Engineer: The starting design is a nanobody against the bacterial ribonuclease VapC.

Target: MSRAVLDASALLALLNQEVGAEKVAPFLADAAISTVNLAEVVTRLALAGMPESAIREVLNVLPLETVLFDVEQSIEVGLLAPATRPSGLSLGDRVCLVLARRLDATAVTADQAWADIDAGVSVKLIR

Nanobody: EVQLVESGGGLVQPGGSLRLSCTASGMTRRIVIVGWYRQAPGNQRELAATILSNFVEVYADSVKGRFTISRDKNTVYLQMNSLKPEDTAVYYCHLIILSPNTPGGEYWGQGTQVTVSS

The two are predicted to dock like this:
Amino acid sequence: MSRAVLDASALLALLNQEVGAEKVAPFLADAAISTVNLAEVVTRLALAGMPESAIREVLNVLPLETVLFDVEQSIEVGLLAPATRPSGLSLGDRVCLVLARRLDATAVTADQAWADIDAGVSVKLIR
Amino acid sequence: EVQLVESGGGLVQPGGSLRLSCTASGMTRRIVIVGWYRQAPGNQRELAATILSNFVEVYADSVKGRFTISRDKNTVYLQMNSLKPEDTAVYYCHLIILSPNTPGGEYWGQGTQVTVSS
């Protein structure tokens, strides 16, 4: 089974039951997320008014490996910017791509801008 | 407005079975989490089983293979087989919802006692 790394949009699609949520669920058997992308998810839940206790319970239930963002990943993220600038990918998007590359995994996203990225990473669009 | 009513607890011998149910009154909108937590005396409340976003069943390692969670509309069930004394706890129904028009909410039932004893 192919390993997956989720970006914030993919995880939010699952949690909000958006179009494509059903395509995210099978990846959870062997999935990871960077702590940077996790922070983006928590930000969106907090802005939706979810109290801290509920946010913590959602994180506790999620069957994901969380991967700390470190200095080497920081450098790789910065170095990826020239190749991804035409597509307008955010810092968080590049964090996800770098982690997927490091883990030899598929990057899973809801953002169609990723379809044209040449970052040496397999990309799965969920919608 | 959302209320959770649990039932199905009781006293059972080791190796026995119980089926817990939890009915949510008021709404069945965008449920992120619905399931069961448990708390044994002197311990912290811990996850037993839950359904994440209608697609993913999550079980504590200690109950995997023995407990089965399921949902039928507004009711979630926990089928508990091969019960052990270690499963003795108060079981709480748990619900987290998100709504596009209102803040998200977390709801807990009052708990139902499960006792596994000879």

How does it sit?

Analyst: All three CDR loops take part. With each chain numbered sequentially, without an antibody scheme, binder I33, T50, L52 and I96 cover a largely hydrophobic stretch from target A54 to L62. Binder F55 rests on target A21, E22 and A25, while binder I31, Y37 and E106 hydrogen-bond to target Q17, E57 and S53, respectively. However believable, all structures and binding effects here are computed, not measured.

Engineer: What does L52D do in the binder's CDR2?

Analyst: It ranks far worse than the start. Leucine lies against target L62, whereas the aspartate design cannot be placed reliably. Putting a charge against a hydrophobic surface is probably costly.

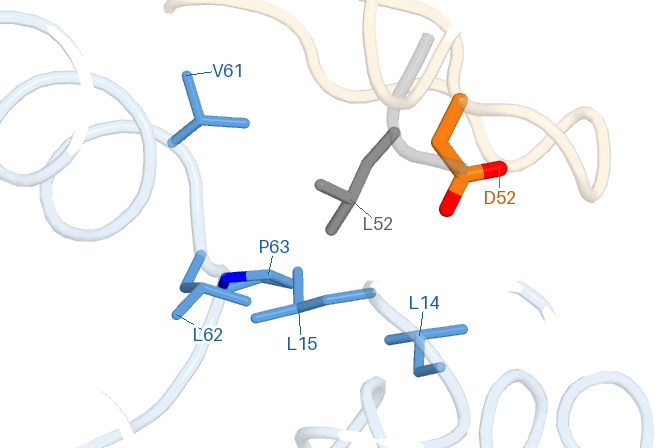
L52D, overlaid on the earlier pose near target L14, L15 and L62, with the old side chain gray, the new one orange and target residues blue. Here and below, any dashes link polar atoms that lie close in one sampled model; only those that persist from model to model count as bonds in the text.

Engineer: And E106W, in CDR3?

Analyst: The ranking hardly moves. Tryptophan keeps the contact with target A54 and reaches P51, but gives up glutamate's hydrogen bond to target S53. Hydrogen bonds also shift elsewhere, and the changes may cancel. The start remains the incumbent.

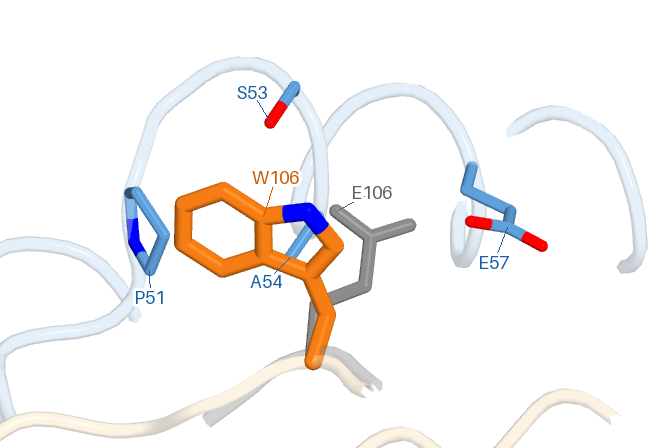
E106W beside target P51, S53, A54 and E57.

Engineer: What about I96Y and E106S together in CDR3?

Analyst: That is a large predicted loss. The original isoleucine touches target A54, E57 and V58, and the glutamate bonds to target S53. The new design has no dependable pose, and neither mutation can be blamed alone.

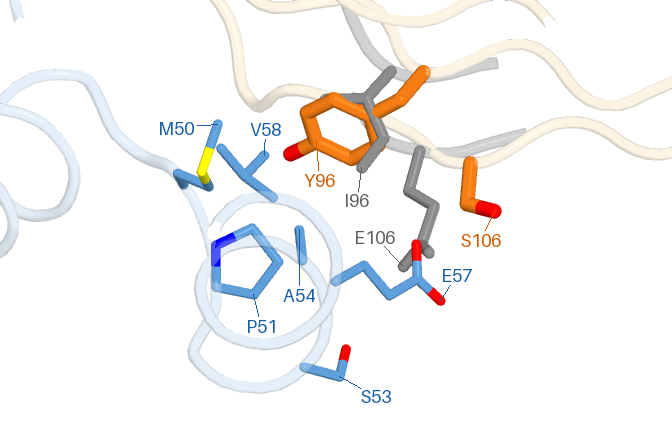
I96Y and E106S near target M50, S53, A54, E57 and V58.

Engineer: How does L52F fare in CDR2?

Analyst: It ranks worse. Leucine's contact with target L62 gives way to an uncertain placement. Since phenylalanine is also hydrophobic, this position seems to care about shape as well as polarity.

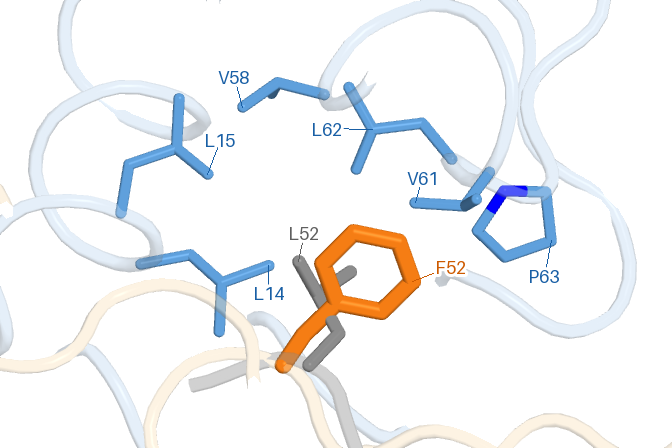
L52F among target L14, L15, V61 and L62.

Engineer: What happens with G104Y in CDR3?

Analyst: The predicted effect is neutral. Glycine only grazes the target, while tyrosine lies across target G49, M50, P51 and A54. However, binder I96 loses target A54 and V58, so packing gained at the edge may be paid for at the centre.

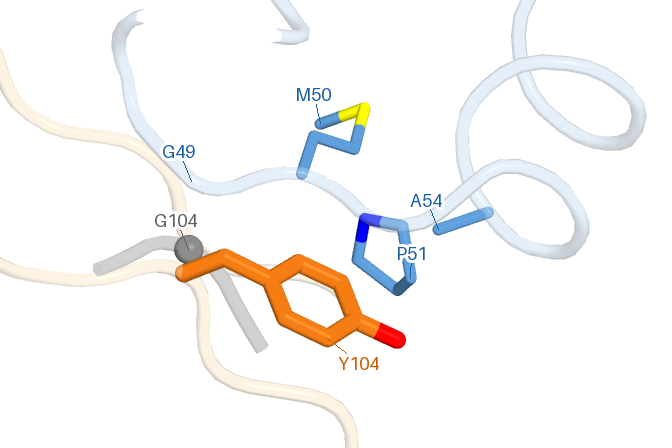
G104Y with target G49, M50, P51 and A54.

Engineer: And L98V, in the same loop?

Analyst: It ranks about level with the incumbent. Both side chains touch target M50, so the shorter one apparently suffices.

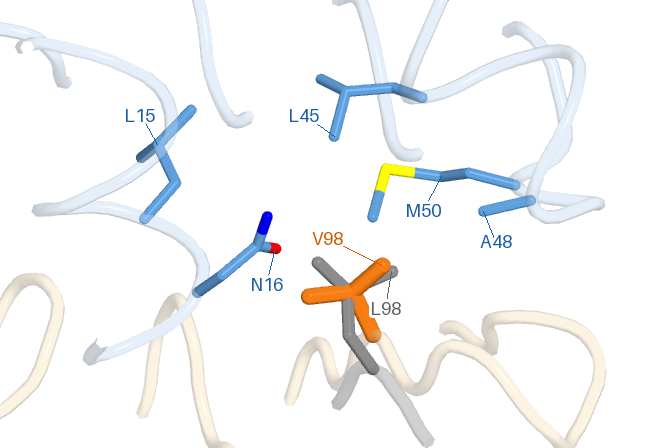
L98V near target L45, A48 and M50.

Engineer: What about S53A in the binder's CDR2?

Analyst: This mutation is expected to enhance affinity, and the design becomes the incumbent. Serine hydrogen-bonds to the backbone of target L14, while alanine keeps only the packing against that residue. Binder V58 also loses touch with target V61. Perhaps the serine's bond does not repay the cost of stripping water from its hydroxyl.

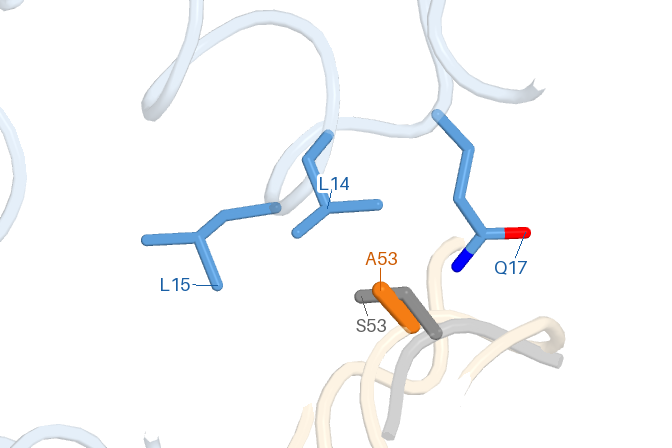
Binder S53A beside target L14, L15 and Q17.

Engineer: From there, what does A53K do?

Analyst: The predicted effect is strongly negative, so alanine stays. It sits against target L14, whereas the lysine design has no trustworthy placement. A long, charged side chain probably cannot be accommodated there.

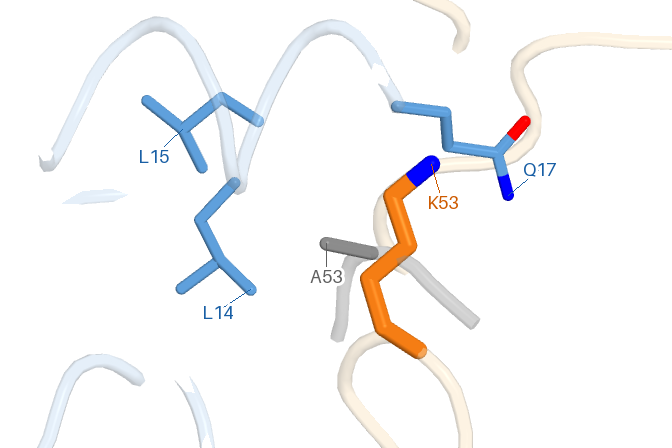
A53K beside target L14, L15 and Q17.

Engineer: And T102G in CDR3?

Analyst: It ranks about the same and is not kept. Neither threonine nor glycine holds a lasting contact with the target, although elsewhere binder V32 picks up target V58.

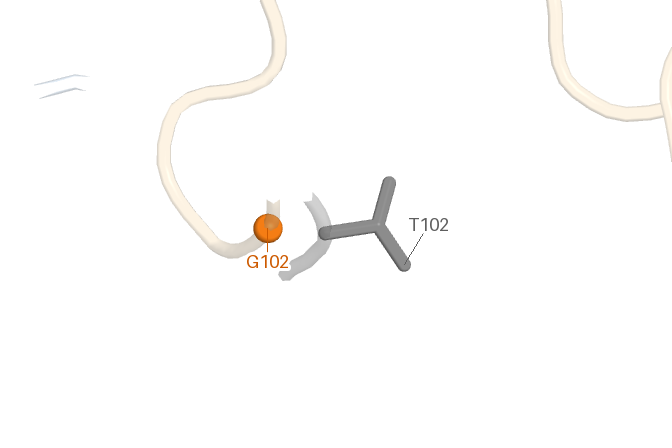
T102G, with no target residue close enough to draw.

Engineer: How does I33L fare in CDR1?

Analyst: It is a predicted gain and joins S53A in the incumbent. Both isomers touch target E57, V58 and V61. Binder V32 gains target V58 and binder N54 bonds to target Q17, while binder H94 loses target E57. Moving the side chain's branch point may let the loop settle better against this helix.

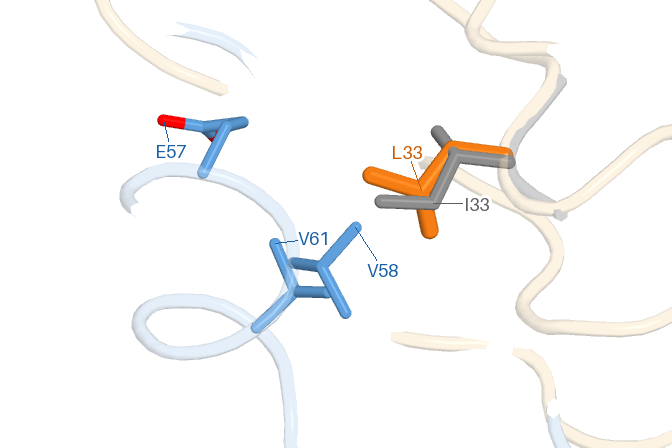
I33L against target E57, V58 and V61.

Engineer: What about L98N in CDR3?

Analyst: Predicted affinity is essentially unchanged, and leucine stays. Asparagine keeps the contact with target M50 and adds a hydrogen bond to target N16, but binder N54 loses its bond to target Q17, possibly an even trade.

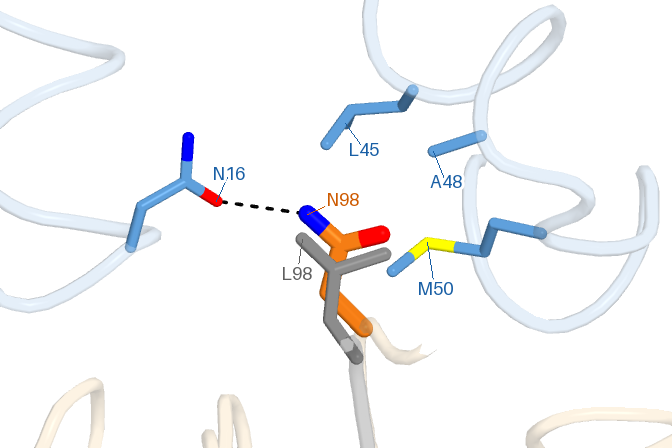
L98N near target N16, L45, A48 and M50.

Engineer: And I96F, also in CDR3?

Analyst: That design ranks far worse. Isoleucine spans target M50, A54, E57 and V58, but phenylalanine retains only M50 and A54. Binder V32, L33 and E106 lose packing too, suggesting that the bulky ring disturbs the surrounding fit.

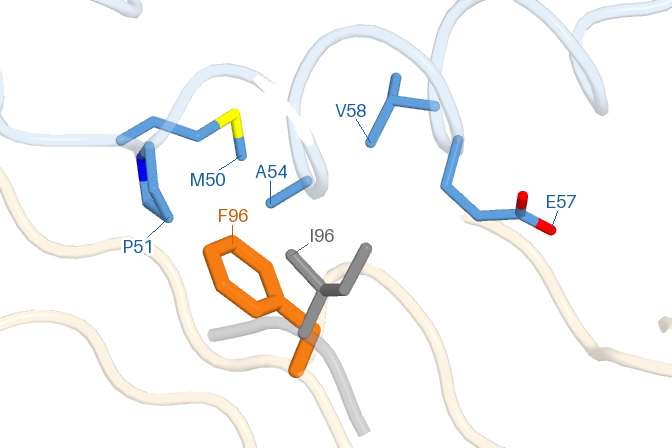
I96F among target M50, A54, E57 and V58.

Engineer: What comes of pairing R30N in CDR1 with F55Y in CDR2?

Analyst: The predicted effect is positive, and both enter the incumbent. Asparagine only brushes target N16 and Q17, losing arginine's packing there and its bond to the N16 backbone. Tyrosine keeps phenylalanine's place on target A21, E22 and A25 but leaves L14, and binder N54 loses its bond to target Q17. These contacts do not explain the gain, and neither mutation can take the credit alone.

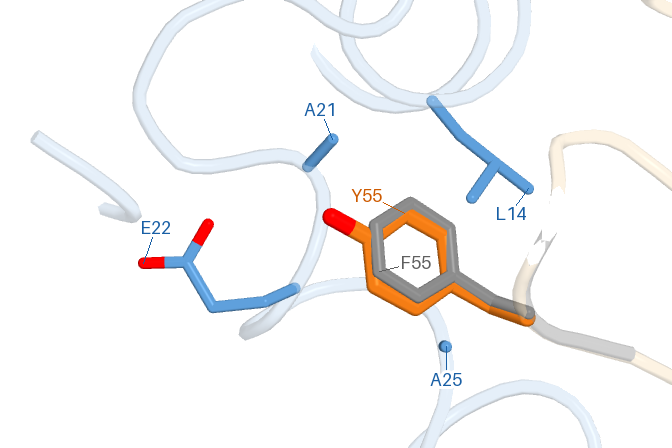
F55Y beside target L14, A21, E22 and A25.

Engineer: What does Y55D then do?

Analyst: It is expected to reduce affinity. Tyrosine covers target A21, E22 and A25, while aspartate makes no consistent contact. The likely cost is the ring's lost surface, perhaps with repulsion from target E22.

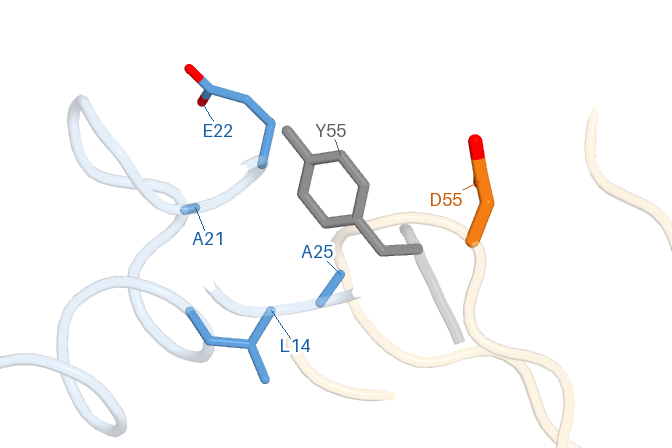
Y55D beside target L14, A21, E22 and A25.

Engineer: And V58P in the binder's CDR2?

Analyst: It brings a predicted loss. Valine and proline both merely skim target V61, but binder T50 loses its contact with that residue. Proline restricts the backbone and lacks an amide hydrogen, so it may distort the neighbouring structure.

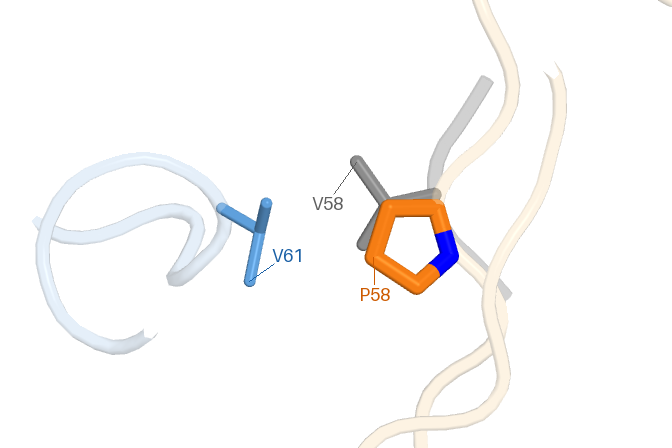
Binder V58P near target V61.

Engineer: How about T28I in CDR1?

Analyst: It makes no appreciable difference to the ranking and is not kept. Neither residue engages the target steadily, so the added hydrophobic surface presumably goes unused.

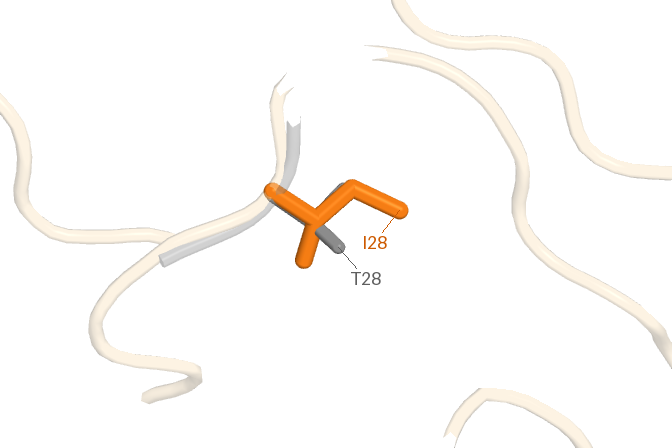
T28I, with no target residue near enough to show.

Engineer: What about V56L in CDR2 with L98M in CDR3?

Analyst: The pair ranks alongside the incumbent, which stays. Binder L56 rests on target P63, which valine only grazes. Methionine keeps target L45 and M50 and adds N16 and A48, while binder L52 and V58 gain target V61. The contacts do not explain why this extra packing brings no predicted gain.

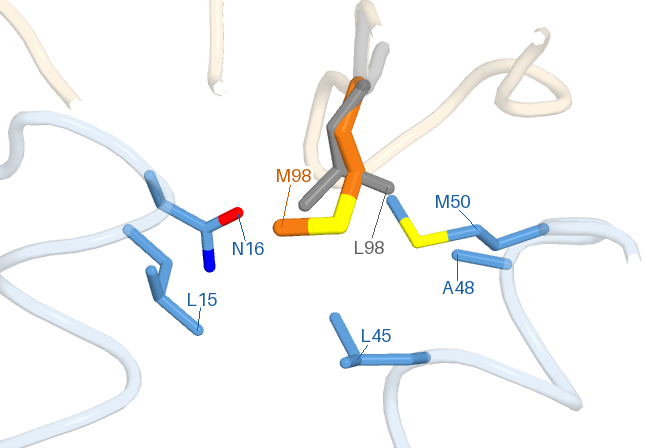
L98M among target N16, L45, A48 and M50.

Engineer: Which design is best overall?

Analyst: The one carrying R30N, I33L, S53A and F55Y. It ranks far better than the start, and its interface is predicted with moderate confidence.

Its sequence: EVQLVESGGGLVQPGGSLRLSCTASGMTRNIVLVGWYRQAPGNQRELAATILANYVEVYADSVKGRFTISRDKNTVYLQMNSLKPEDTAVYYCHLIILSPNTPGGEYWGQGTQVTVSS

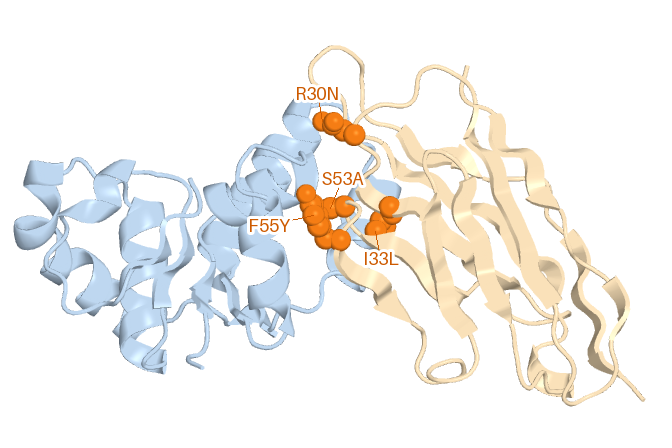
The final complex, with the target pale blue, the binder pale orange and side chains that differ from the start as orange spheres.

Engineer: So what does this target want from a binder?

Analyst: The predictions favor closely fitting aliphatic side chains over target M50 and the stretch from A54 to L62: leucine at binder positions 33 and 52, and isoleucine at 96. They also favor a small alanine at binder 53 against target L14, and an aromatic ring at binder 55 over target A21, E22 and A25. Hydrogen bonds from binder I31, Y37, G104 and E106 accompany this packing, though the one from E106 appears replaceable.

Binder positions 28, 98, 102, 104 and 106 tolerate some change, but extra contacts alone do not ensure a predicted gain. The changes to avoid in the binder are aspartate at 52 or 55, lysine at 53, aromatic bulk at 52 or 96, and proline at 58.